# Mutating a minibinder against the Shiga toxin A subunit

The starting design was a 63-residue minibinder, and its target was the Shiga toxin A subunit from Enterobacterales.

Target sequence: MINHYVLSLALALLPFAGYTADTSGSECAARGHYAEEMLLSAITKEGVNGIERDKTIVEVLNLSLVSDALAHQFAQKDAITGKGLLLKDYFDIYHNNGAMNLTVKYTYTNVKGAKNVYIVSSILNNDECSVRFNGYLTLSREF

Starting binder sequence: MTLDPLFLSRELFPGVALEPGDRVRIPTHSGETVEVVIDEVRPDGYDVSPADDEAAEALAPAA

Every structure here was computed, so each effect on binding is a prediction rather than a measurement.

The binder met the target mainly through a loop. Its Glu11 hydrogen bonded to target Ser67, its Leu12 rested against target Phe74 and Asn134, and its Phe13 lay across the target strands carrying Ile119 to Ser121 and Gly135 to Leu137. Next door, binder Pro14 touched target Asn62 and Asn101. Outside the loop, binder Arg25 paired backbone to backbone with target Thr138, and binder Thr33 leaned on target Glu46 and Tyr136.

Each design was made from the best one so far, called the template, and compared with it.

## L12P

Of the template and the L12P variant, the better predicted binder was the template. Proline kept the backbone hydrogen bond to target Ser121 and took over binder Glu11's bond to target Asn101, but it lost leucine's packing against target Phe74 and Asn134. Its compact ring probably lacked the reach to cover that patch.

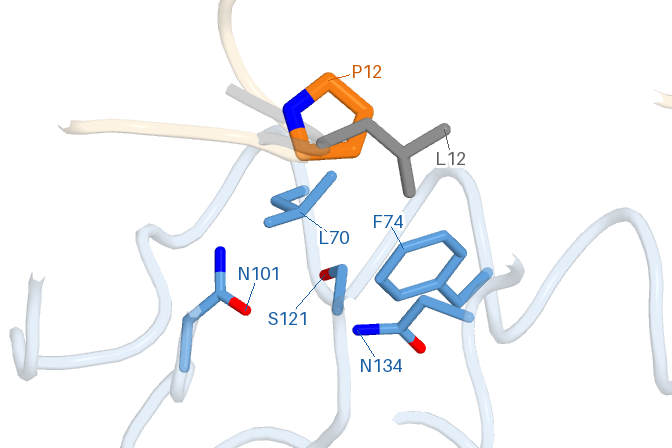
L12P near target Phe74, Asn101, Ser121 and Asn134, with the old side chain in gray, the new one in orange and target residues in blue. Throughout, dashed lines are the polar contacts of just the one model drawn; the text goes by what most predictions agree on, which may be fewer bonds.

## E11V

The E11V form was predicted to grip the target less tightly. Valine still touched target Leu70, but glutamate's hydrogen bond to target Ser67 and its backbone bond to target Asn101 both disappeared. Valine's side chain cannot accept a hydrogen bond, and nonpolar contact alone was apparently a poor substitute.

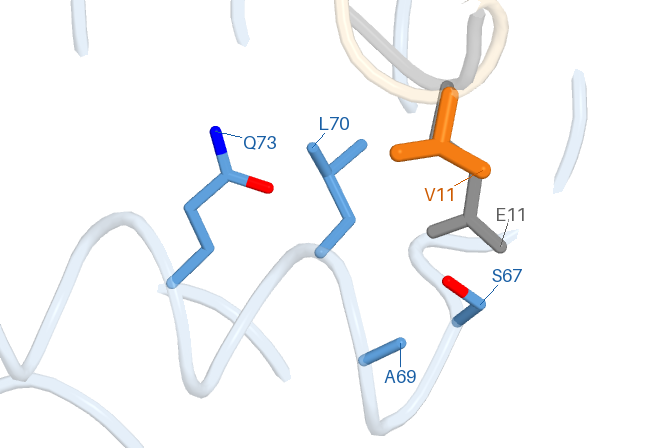
E11V beside target Ser67, Ala69, Leu70 and Gln73.

## L8F and R25W

In modeled binding, the design with L8F and R25W underperformed the template. Binder Leu8 had touched target Leu137, and binder Arg25 had paired with target Thr138. The variant could not be placed reliably, so its contacts were unknown. Either bulky ring may have been hard to accommodate.

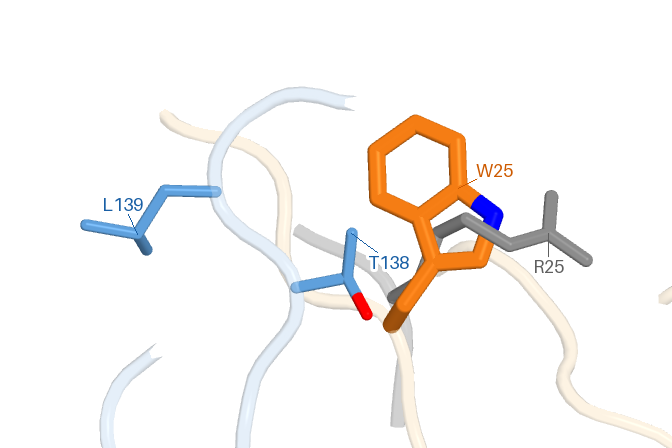
R25W near target Thr138 and Leu139, with the variant laid onto the template's pose.

## T33Y

Between the template and the T33Y variant, neither emerged as the better predicted binder. Tyrosine kept threonine's contact with target Tyr136 and traded target Glu46 for Ala42 and Phe133. The binder shifted, bringing its Leu18 onto target Leu137 but breaking its Arg25 pairing with target Thr138. Gains and losses may have canceled, and the template kept Thr33.

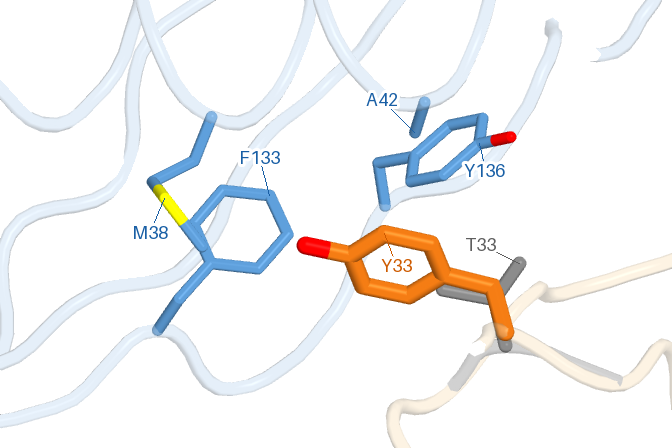
T33Y among target Ala42, Phe133 and Tyr136, with the old binder laid onto the new pose.

## S30N

The S30N form was expected to hold the target about as tightly as the template. Neither small polar residue made lasting contact with the target from this binder loop, which fit the outcome. Serine stayed.

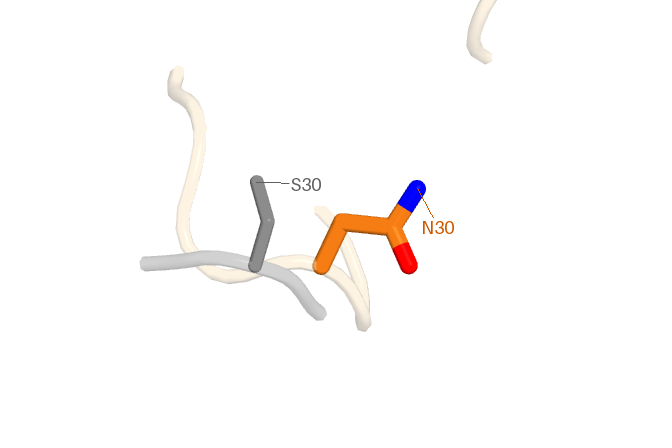
S30N, with no target residue near enough to draw.

## P14A

The P14A variant outperformed the template in predicted binding and replaced it. Alanine still touched target Asn62, though proline's contact with target Asn101 and backbone bond to target Thr103 were absent from this model. Elsewhere, binder Arg25 switched its backbone pairing from target Thr138 to Tyr136 and settled against target Glu46 and Tyr136. Removing proline's rigid ring may have let the loop and strand seat more comfortably.

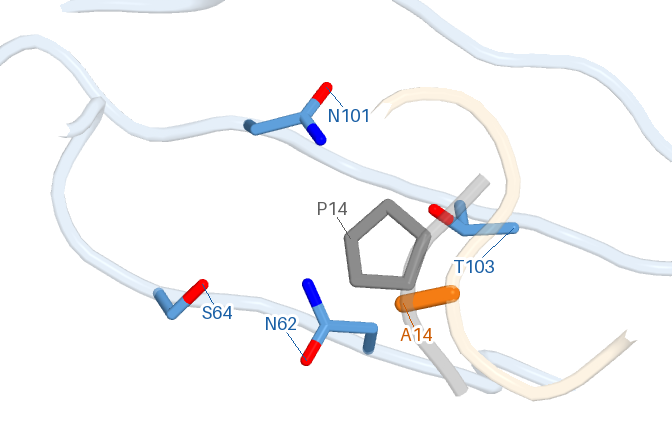
P14A beside target Asn62, Ser64, Asn101 and Thr103.

## F13L and R23M

Set against the design with F13L and R23M, the template was the better predicted binder. Binder Phe13 had spanned two target strands, whereas leucine reached only Leu137. Binder position 23 merely grazed the target before and after. The binder moved, gaining a salt bridge from its Asp4 to target Lys77 but losing backbone bonds to target Asn101, Ser121 and Tyr136. Loss of the broad aromatic ring was a plausible cause, though it was not tested alone.

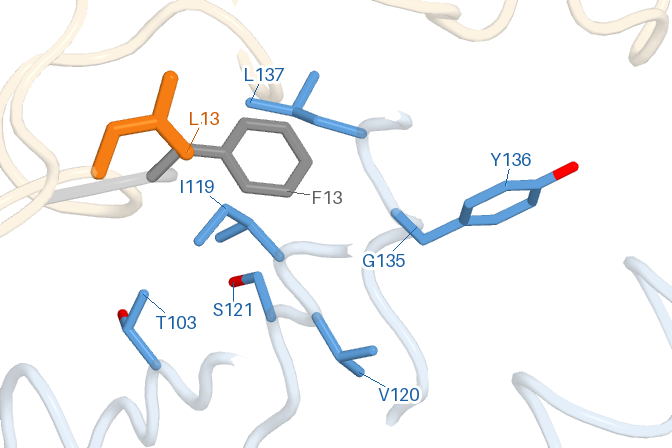
F13L against target Ile119, Ser121, Gly135, Tyr136 and Leu137.

## V41P and V48A

With V41P and V48A, the binder was predicted to grip more tightly, and both mutations joined the template. These positions lay in the binder's third and fourth strands and had no persistent target contact before or after. The contacts did not explain the gain.

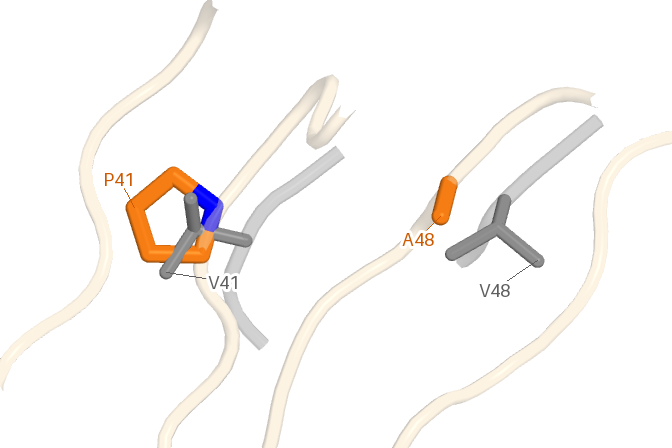
V41P and V48A, with no target residue close enough to show.

## R23T and P27L

Computed binding for the design with R23T and P27L fell far below the template's. In the binder's second strand, Pro27 had made a backbone hydrogen bond to target Lys77 and touched target Asn134, while leucine met target Tyr136 instead. Position 23 remained marginal. The binder shifted, its Leu12 losing the bond to target Ser121 and its Phe13 losing target Val120 and Gly135. Proline may have helped keep the loop aligned, but either mutation could have contributed.

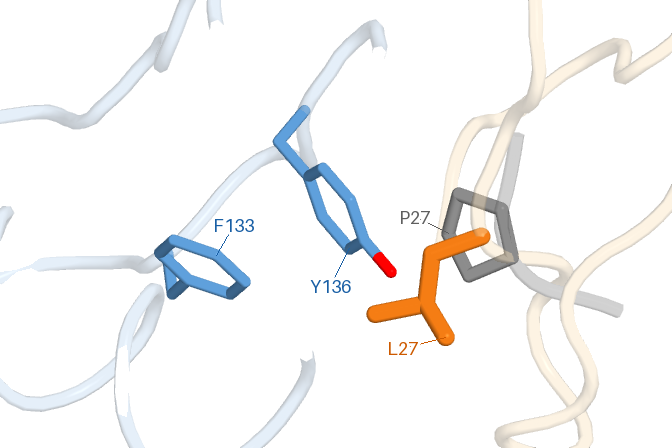
P27L near target Phe133 and Tyr136, with the old binder laid onto the new pose.

## H29R

Neither the template nor the H29R variant had the edge in predicted binding. Histidine and arginine both rested against target Thr81 from a binder loop, so the longer, charged side chain seemed to add little. The template was unchanged.

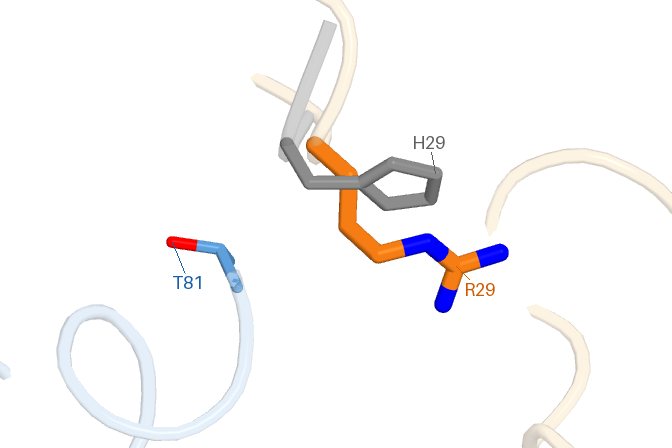
H29R beside target Thr81.

## A14I

The A14I form had a weaker predicted grip. In the current template, binder Ala14 touched target Asn62 and showed the backbone hydrogen bond to target Thr103 again. Isoleucine kept only the Asn62 contact. Since alanine had also beaten proline, this loop position appeared to suit a small residue without a ring or branch.

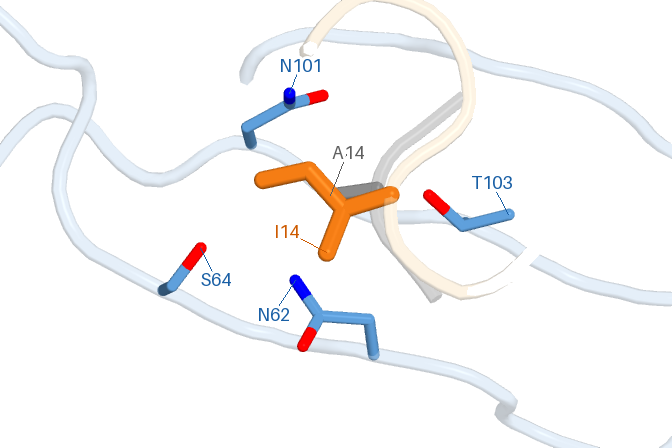
A14I beside target Asn62, Ser64, Asn101 and Thr103.

## I38V

The I38V variant surpassed the template in modeled binding and was carried forward. The mutation trimmed one carbon from a side chain in the binder's third strand, where neither residue steadily touched the target. An effect on the binder's own packing was possible, but the contacts offered no explanation.

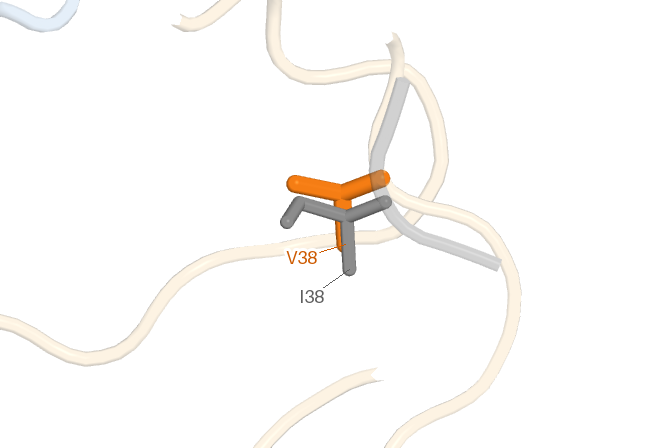
I38V, with no target residue within drawing distance.

## L12H, F13V, R23Y and V24L

Of the template and the design with L12H, F13V, R23Y and V24L, the template was by far the better predicted binder. Its Leu12 had covered target Phe74, its Phe13 had spanned the target strands, its Arg23 had paired with target Thr138, and its Val24 had only brushed the surface. The variant had no dependable placement. Making position 12 more polar while shrinking position 13 probably weakened the hydrophobic anchor, although the four effects could not be separated.

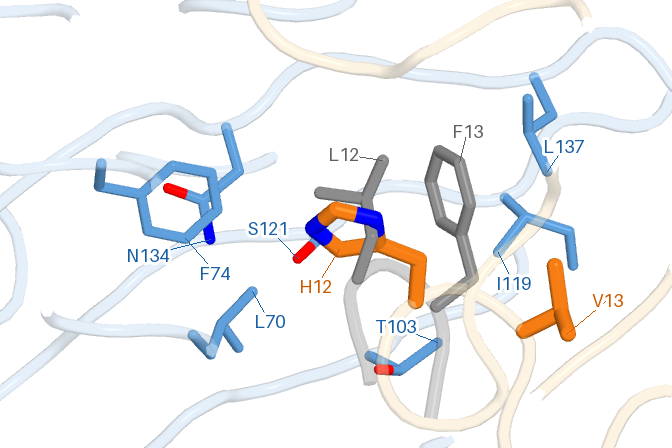
L12H and F13V near target Phe74, Ile119, Ser121 and Leu137.

## H29R, D53E, P61A and A62D

The form carrying H29R, D53E, P61A and A62D was predicted to hold the target more tightly and became the template. Binder Arg29 kept contact with target Thr81, but lost the bond to its backbone and the contact with target Gly82 that histidine had made in the latest template. In the binder's helix, Asp62 newly reached target Thr81, while positions 53 and 61 still made no regular contact. H29R alone had been neutral on an earlier template, hinting that the helix mutations mattered, but none could be singled out.

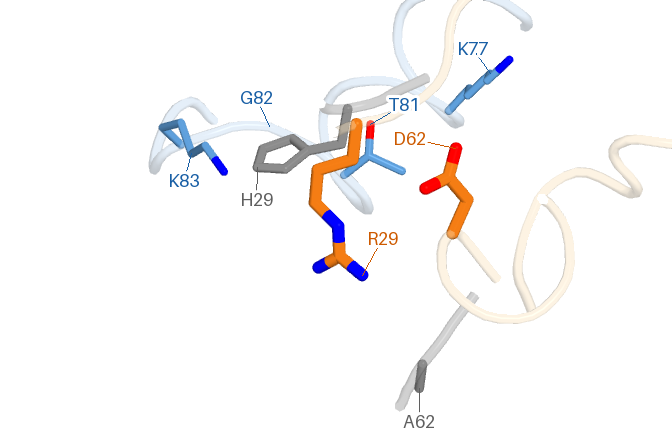
H29R and A62D near target Lys77, Thr81, Gly82 and Lys83.

## F13M, A14Q, L18I and T33Y

The design with F13M, A14Q, L18I and T33Y trailed the template in predicted binding by a wide margin. Of phenylalanine's target partners, Met13 retained only Leu137. Binder Gln14 kept target Asn62 but lost the bond to Thr103, and binder Ile18 only skimmed target Leu137, where leucine had packed. Binder Tyr33 made fuller contact with target Glu46 and Tyr136, yet the pose changed and backbone bonds to target Asn101 and Ser121 vanished. The losses echoed earlier designs, suggesting a disturbed loop without isolating a cause.

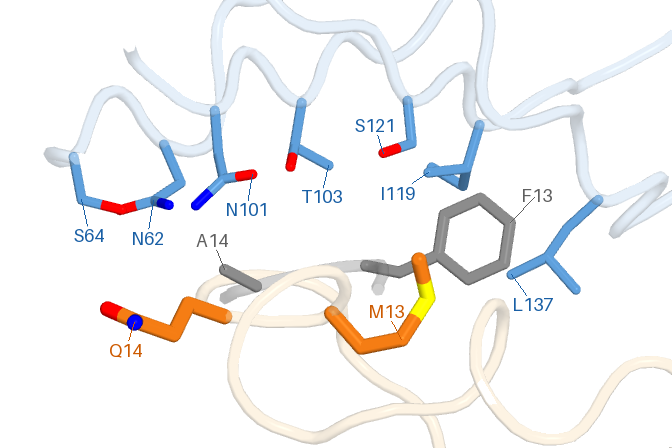
F13M and A14Q near target Asn62, Thr103, Ile119, Ser121 and Leu137.

## L3Y

Between the template and the L3Y variant, predicted binding favored neither. Near the binder's N terminus, neither leucine nor tyrosine found a stable partner on the target, so the ring apparently had little to offer. Leucine stayed.

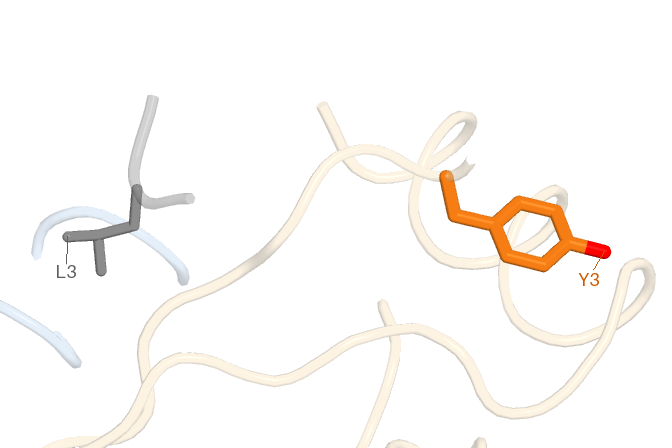
L3Y, with the old binder laid onto the new pose and no target residue near enough to draw.

## The final design and what the target wants

The best design came from the step that added H29R, D53E, P61A and A62D to the earlier P14A, V41P, V48A and I38V. It was predicted to bind far better than the starting design, and its interface was modeled with confidence.

Final binder sequence: MTLDPLFLSRELFAGVALEPGDRVRIPTRSGETVEVVVDEPRPDGYDASPADEEAAEALAADA

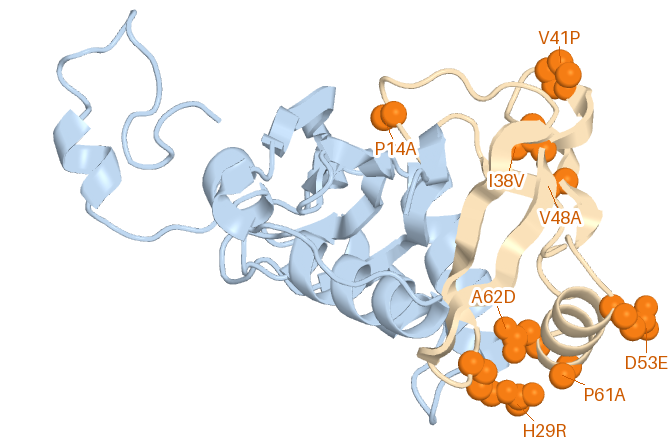
The final complex, with the target in pale blue, the binder in pale orange and side chains that differ from the start as orange spheres.

The predictions favored an interface centered on binder positions 11 to 14. That meant a hydrogen bond acceptor, Glu11, for target Ser67, a hydrophobic Leu12 for target Phe74, an aromatic Phe13 across the target strands, and a small Ala14 beside target Asn62. This loop's backbone also bonded to target Asn101, Ser121 and Thr103.

Around it, the binder's nonpolar Val16 and Leu18 covered target Ile119 and Leu137, its Arg23 and Arg25 paired with the backbone of target Thr138 and Tyr136, and its Pro27 met target Lys77 and Asn134. Complementary charges joined binder Arg25 to target Glu46 and binder Glu32 to target Lys45, while binder Arg29 and Asp62 touched target Thr81.

The predictions disfavored valine at binder position 11, proline at 12 and bulk at 14. Every design that replaced Phe13, Arg25 or Pro27 also fared worse, though always with other mutations present. What they favored was keeping those anchors while exploring the rest of the binder, where even residues without target contacts improved predicted binding.